The target is a PilZ domain-containing protein from Chromatiaceae: MIHDDDRRGFMRLSTETTASITHLGNQATVKVKLIDLSAGGCSFYADMPLAAGDKLDFVVHGATESIEPLTKRGHVLRLTDGEEGKLVAFAFDE

The starting binder is a nanobody, numbered sequentially along its chain: QVQLVETGGGLVQAGGSLRLSCVASGGTSSIFVMGWFRQAPGKERDFVAGILLSSGNTYYQDSVKGRFTISRDNAKNTVYLQMNSLKPEDTAVYYCKATADIPDNNEFVENVWGRGTLVTVSS

Structure prediction before any mutation:
């Protein structure tokens, strides 16, 4: 359950949380390893060639039947080297 | 066993319109993205348009923006492609694609393709 007063934590992450991105230019779709998630954006590792400015839809798949999928459109802010490849910083447009 | 069936292809004169339909059946509850691709003779299969089923967010290849509209009817597990202002360059077999979540899998999605429907645009 997300509390209204948790401004930096939009959804608490667990090891069972799965997420996907879809590239708006070609519908390429992959699962991502979600690292953090807030009201304004998220970060993740993805096995997809990405560049700053790329526009994506981001989906957090429901962990149980009582949790609806979270869907956010946004863009890649930056990519940095991390322990599991390129760490993607992604900003929600809305 | 998700299955996709495309309908609505045919022969049309340049400047005309067609509406394609793609009906999904089987284990459709895990599908979260659907879309259309096309393949002209001797060419690779190219993206045309897609839609994220939960939000209705749409995606278009630049060459079809303003002419083609993708839409959905979640109650019927169907997506549509309204194709207006058709050009001979739009001649292709149009394929429906669905992408489904694989439960308990954090690495892969499942992609399913339809059999295709032929669109021929004459000049």
């Amino acid at each position: 359950m997300i509390h209204d007063d948790d401004r930096r934590g939009f959804m608490r992450l667990s090891t069972e949380t799965t997420a996907s991105i879809t590239h708006l230019g070609n519908q390429a779709t992959v699962k991502v390893k979600l690292i953090d998630l807030s009201a304004g954006g998220c970060s993740f590792y993805a096995d997809m060639p990405l560049a700053a400015g790329d526009k994506l839809d981001f989906v957090v798949h429901g962990a149980t039947e009582s949790i609806e999928p979270l869907t956010k459109r946004g863009h890649v802010l930056r990519l940095t080297d991390g322990e599991e490849g390129k760490l993607v910083a992604f900003a929600f447009d809305e | 066993q998700v299955q996709l069936v495309e309908t609505g292809g045919g022969l049309v004169q340049a400047g005309g319109s067609l509406r394609l339909s793609c009906v999904a059946s089987g284990g459709t509850s895990s599908i979260f993205v659907m879309g259309w691709f096309r393949q002209a003779p001797g060419k690779e299969r190219d993206f045309v348009a897609g839609i994220l089923l939960s939000s209705g967010n749409t995606y278009y290849q630049d060459s079809v923006k303003g002419r083609f509209t993708i839409s959905r009817d979640n109650a019927k597990n169907t997506v549509y492609l309204q194709m207006n202002s058709l050009k001979p360059e739009d001649t292709a077999v149009y394929y429906c694609k669905a992408t489904a979540d694989i439960p308990d899998n954090n690495e892969f999605v499942e992609n399913v393709w339809g059999r295709g429907t032929l669109v021929t645009v004459s000049s």

All structures and binding effects described here are computer predictions, not measurements.

What happens when the binder's Gly35, in CDR1, changes to Ser? The design ranks far worse. Gly35 only grazes the target's Gln27, and with serine there is no reliable binding pose, perhaps for lack of room.

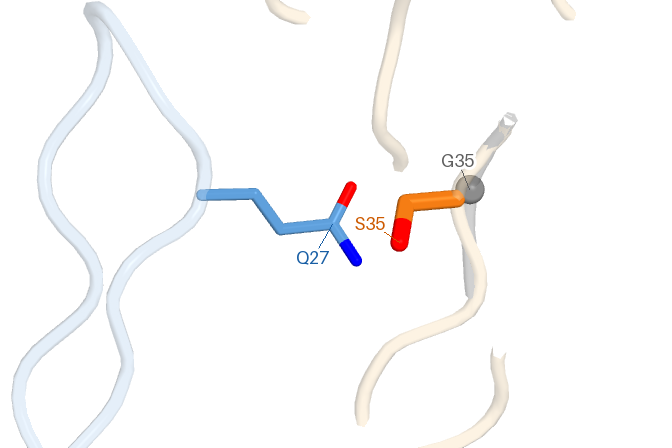
Gly35 to Ser near Gln27, overlaid on the earlier pose, with the old side chain gray, the new one orange and target residues blue. In every panel, a dashed line is a polar contact in that particular model; only those that persist from model to model count as bonds in the text.

How does Asp101 to Gly, in CDR3, fare? It is predicted to be very damaging. The aspartate forms a salt bridge with the target's Lys31 and rests against His61. Glycine can do neither, and no convincing complex emerges.

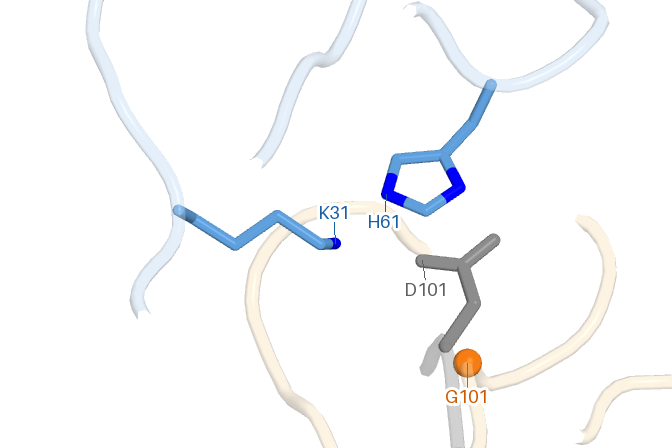
Asp101 to Gly, overlaid on the earlier pose beside Lys31 and His61.

What about Thr99 to Pro in the same loop? This ranks far below the starting design. Thr99 lies against the target's Thr29, while the variant cannot be placed reliably. Proline may distort the backbone here.

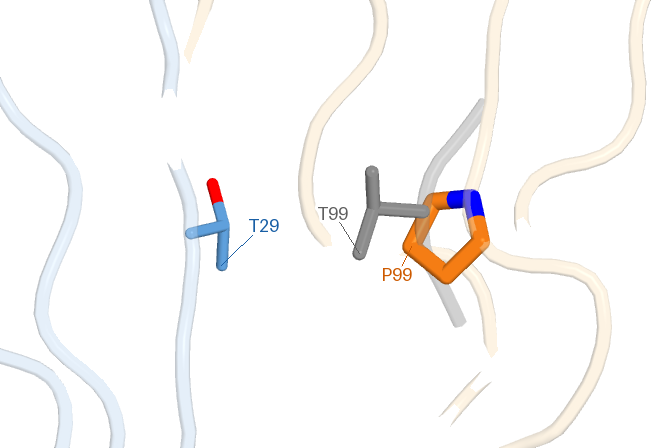
Thr99 to Pro, overlaid on the earlier pose beside Thr29.

What does Asp101 to Val do? The ranking falls sharply. Valine cannot hydrogen-bond to the target's Lys31 through its side chain, which may explain why the pose becomes uncertain.

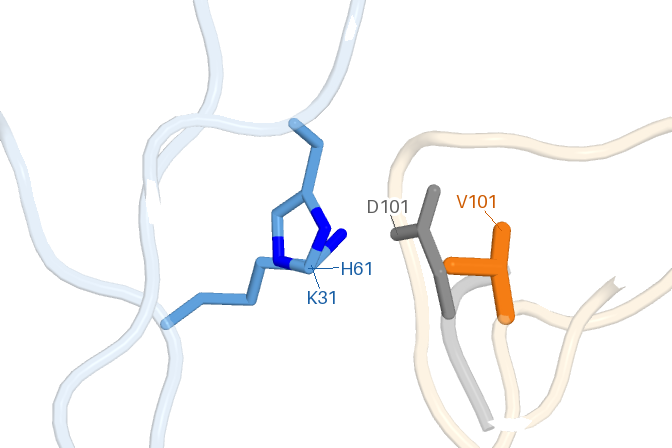
Asp101 to Val, overlaid on the earlier pose near Lys31 and His61.

How does CDR2 respond to Tyr59 to Trp? The substitution is predicted to be highly damaging. Tyrosine leans on the target's Leu24, but the larger tryptophan yields no dependable pose and may not fit.

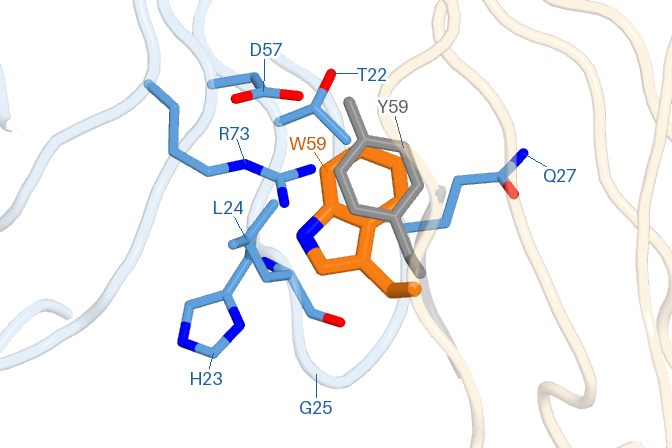
Tyr59 to Trp, overlaid on the earlier pose near Leu24, Gly25 and Gln27.

And Asp101 to Leu? It ranks much worse, with no trustworthy pose. Leucine resembles aspartate in shape but is nonpolar, suggesting that shape alone cannot satisfy the target's Lys31.

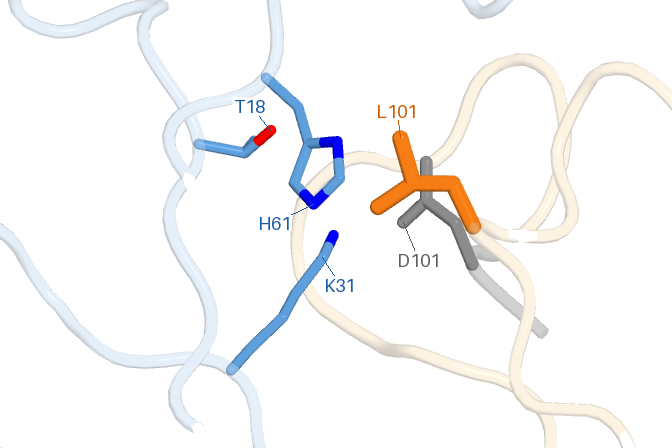
Asp101 to Leu beside Thr18, Lys31 and His61.

What comes of Phe32 to Thr in CDR1? The design ranks far worse. The phenyl ring covers the target's Ser20, Thr29 and His61. Threonine is probably too small to span them, and the pose is no longer credible.

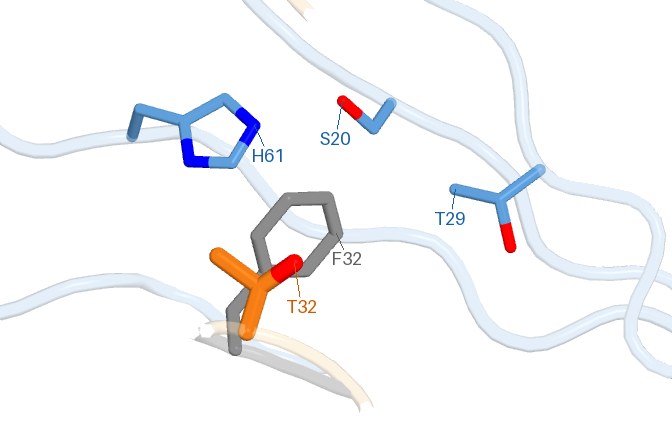
Phe32 to Thr, overlaid on the earlier pose near Ser20, Thr29 and His61.

Where does Asp101 to His leave the design? It ranks far lower, again without a reliable pose. Histidine is polar, but its ring may be poorly shaped to meet the target's Lys31 and His61.

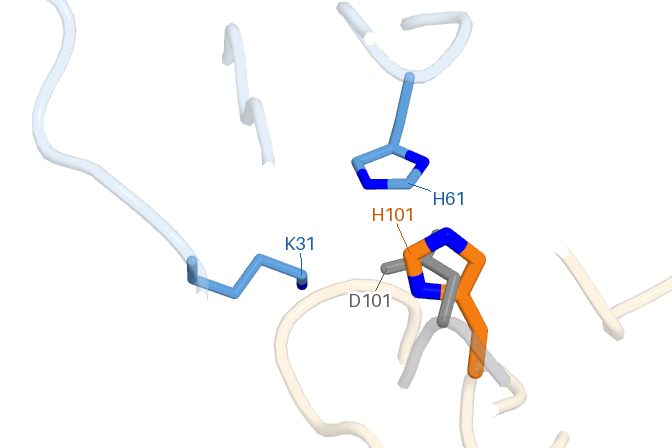
Asp101 to His, overlaid on the earlier pose with Lys31 and His61.

What if Tyr59 to Asn and Asp101 to Asn come together? The pair ranks better and is carried forward. Asn59 keeps tyrosine's contact with the target's Leu24 and adds hydrogen bonds to that residue's backbone and to Gln27. Asn101 replaces the Lys31 salt bridge with a hydrogen bond and still touches His61.

Elsewhere, the binder's Phe108 gains a backbone hydrogen bond to Lys31, while its Val33 leaves Gln27 and its Phe47 leaves Gly25. Neither substitution can be credited alone, but position 101 evidently need not be charged.

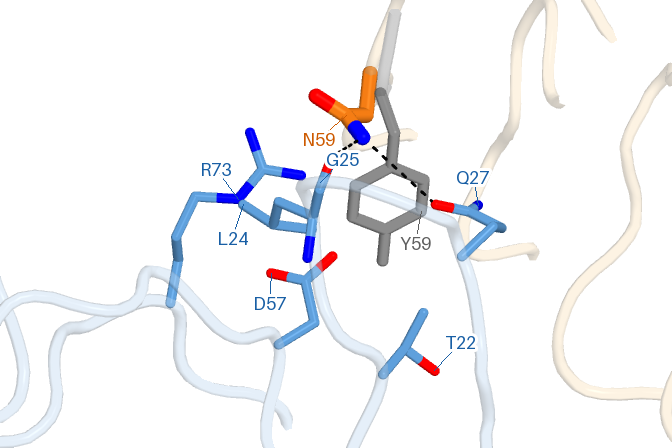
Tyr59 to Asn among target residues including Leu24, Gly25 and Gln27.

How do Gly50 to Leu and Leu52 to Phe fare together in CDR2? They rank far below the best design so far, with no dependable pose. Gly50 just brushes the target's Gln27, and Leu52 sits against Asp57, Val59 and Thr71. Either enlargement could crowd the interface.

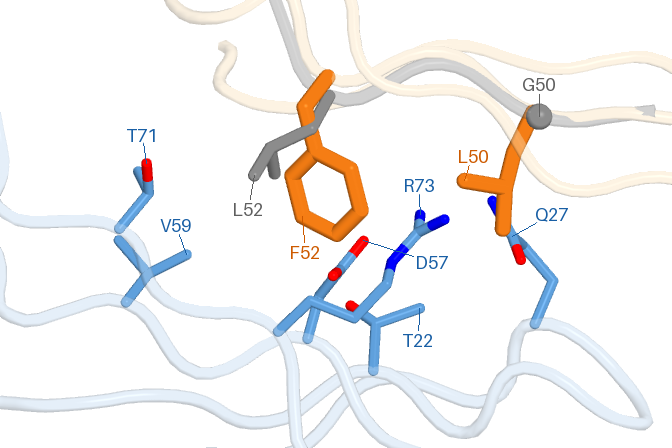
Gly50 to Leu and Leu52 to Phe, overlaid on the earlier pose near Gln27, Asp57, Val59 and Thr71.

What is the effect of Phe108 to Arg in CDR3? It is predicted to be advantageous and joins the best design so far. The contacts do not explain why: the backbone hydrogen bond to the target's Lys31 disappears, and arginine makes only glancing contact there.

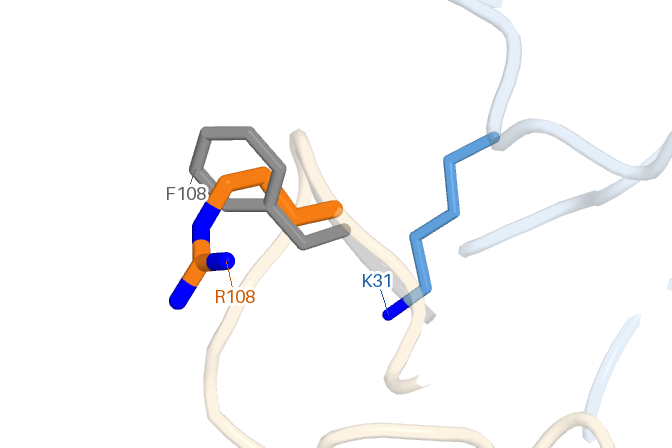
Phe108 to Arg beside Lys31.

How does Thr99 to Pro behave in this updated design? Once more it ranks far worse. Proline keeps contact with the target's Thr29, but the binder's Leu52 loses Thr71 and its Asn101 loses His61. A backbone disturbance could account for both proline trials.

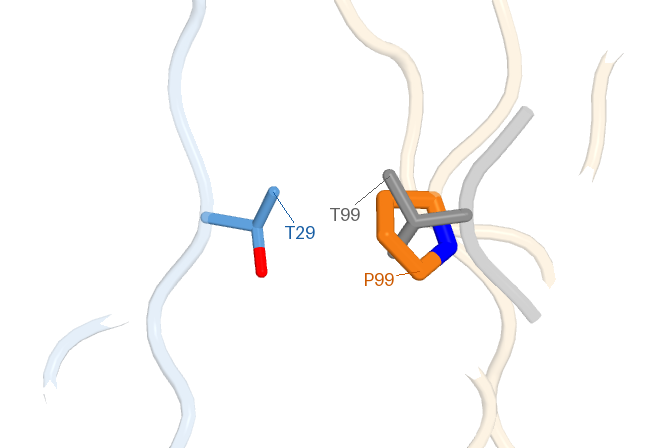
Thr99 to Pro beside Thr29.

What follows from Gly50 to Ser with Ser54 to Trp, both in CDR2? The combination is predicted to be severely damaging. Ser50 gains a hydrogen bond to the target's Gln27. Trp54 spreads along the target's Ser66 through Pro69 but gives up serine's hydrogen bond to Thr71.

The binder's Arg108 and Val109 gain contacts with Lys31 and Thr29, respectively, yet its Leu52 comes away from Val59 and Thr71. The new contacts apparently do not compensate, though the cost cannot be assigned to either substitution.

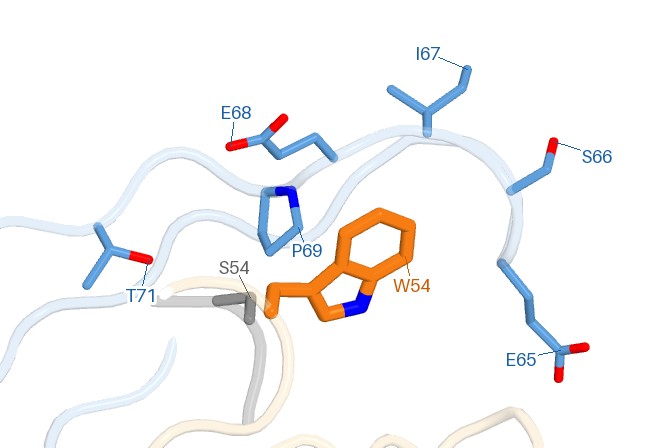
Ser54 to Trp beside the target's Glu65 through Pro69 and Thr71.

What does Gly50 to Gln do alone? It ranks much worse. Glutamine presses on the target's Gln27, and the same Arg108 and Val109 contacts appear, but the binder's framework residues Phe37 and Phe47 lose Gln27 and Asn26, respectively. Every trial replacing Gly50 does badly, suggesting that this space is best left open.

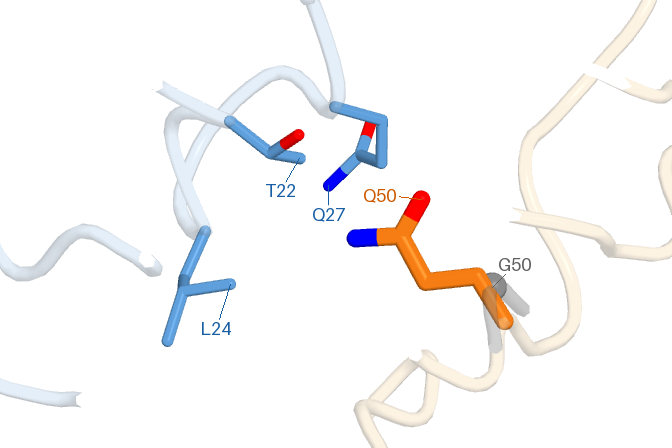
Gly50 to Gln near Thr22, Leu24 and Gln27.

How does CDR3 take Val109 to Phe? The ranking drops steeply. Valine rests on the target's Lys31, whereas phenylalanine also reaches Thr18, Ser20, Thr29 and Val30. Meanwhile, the binder's Ile102 loses its backbone hydrogen bond to Lys31, Asn101 leaves His61 and Leu52 leaves Thr71. The ring may be wedging the partners apart.

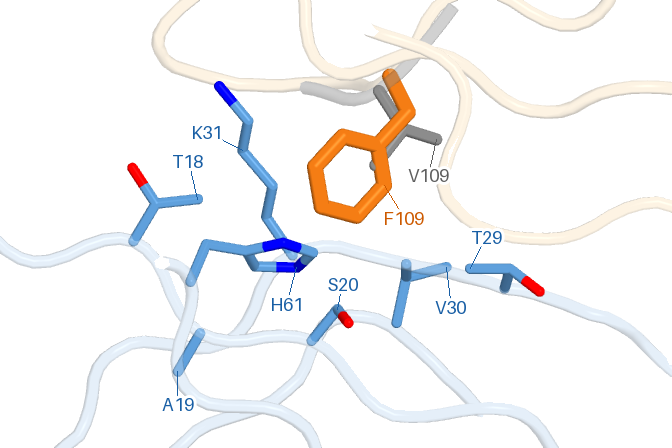
Val109 to Phe near Thr18, Ser20, Thr29, Val30 and Lys31.

What about Ser29 to Tyr in CDR1? It is predicted to be tolerated, ranking about the same, and is not kept. Both residues touch and hydrogen-bond to the target's Glu65, tyrosine through the glutamate's backbone, so the exchange appears roughly even.

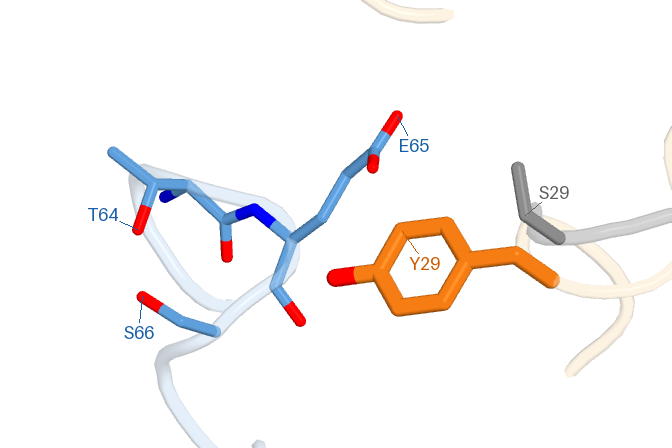
Ser29 to Tyr beside Thr64, Glu65 and Ser66.

What happens with Asn57 to Phe in CDR2? The design ranks better, and the substitution is kept. Asparagine hardly reaches the target's Asp57 and Arg73, while phenylalanine settles against Lys72 and Arg73. Their long side chains offer hydrocarbon surface and positive charge, both of which can suit an aromatic ring.

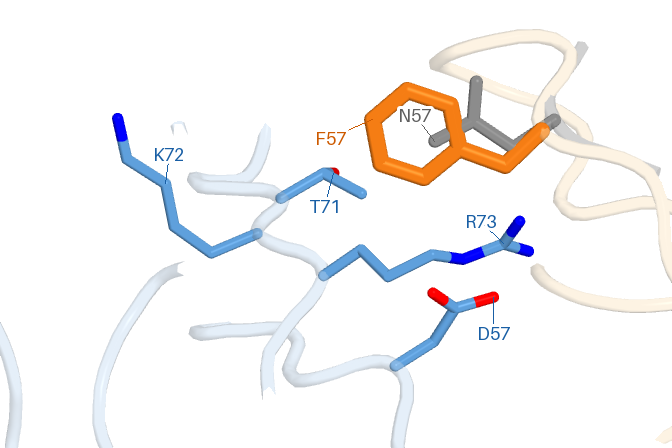
Asn57 to Phe near the target's Asp57, Thr71, Lys72 and Arg73.

How does Asn59 to Tyr fare alongside Asn106 to Pro in CDR3? The pair ranks far worse, and no reliable pose is found. The reversal removes Asn59's hydrogen bonds to the target's Leu24 and Gln27. Asn106 only skims the target around Thr17 and Lys31, but proline could reshape its loop. Either change may be responsible.

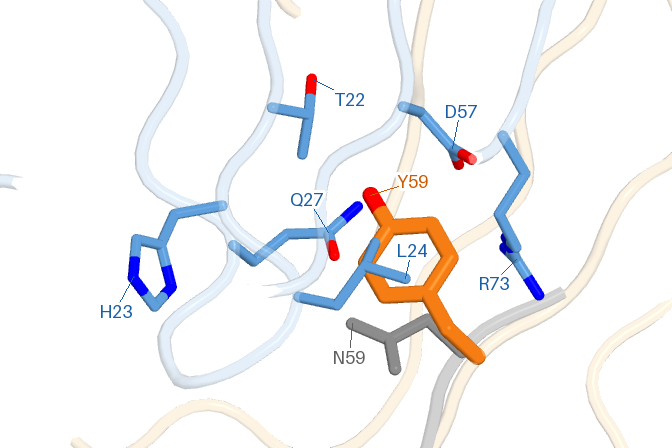
Asn59 to Tyr, overlaid on the earlier pose near Leu24 and Gln27.

The best design overall carries Asn57 to Phe, Tyr59 to Asn, Asp101 to Asn and Phe108 to Arg. It ranks far better than the start and has a confidently predicted interface: QVQLVETGGGLVQAGGSLRLSCVASGGTSSIFVMGWFRQAPGKERDFVAGILLSSGFTNYQDSVKGRFTISRDNAKNTVYLQMNSLKPEDTAVYYCKATANIPDNNERVENVWGRGTLVTVSS

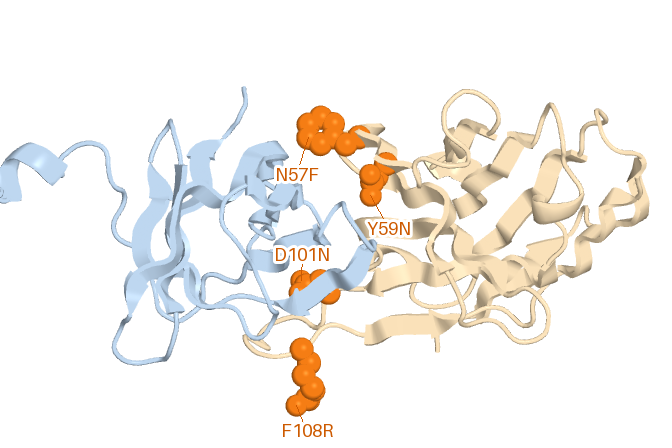
The final complex, with the target pale blue, the binder pale orange and side chains that differ from the start as orange spheres.

The predictions favor a binder that meets the target's Lys31 with a compact polar side chain at position 101, Asn or Asp, supported by backbone hydrogen bonds from Ile102 and Asn105 and a modest Val109. They favor an aromatic ring at binder position 32 over Ser20, Thr29 and His61, and another at 57 against Lys72 and Arg73. The binder's Leu52 covers Asp57, Val59 and Thr71, while its Asn59 supplies hydrogen bonds to Leu24 and Gln27. Arg108 is preferred to Phe for reasons that remain unclear.

Around the target's Gln27, the predictions favor leaving room, with glycines at binder positions 35 and 50 and the framework's Phe37 and Phe47 in contact. They argue against proline at 99, tryptophan at 59, phenylalanine at 109, threonine at 32, and glycine, histidine or nonpolar side chains at 101. On this target, added contacts are a poor bargain when they displace those already holding the modelled interface together.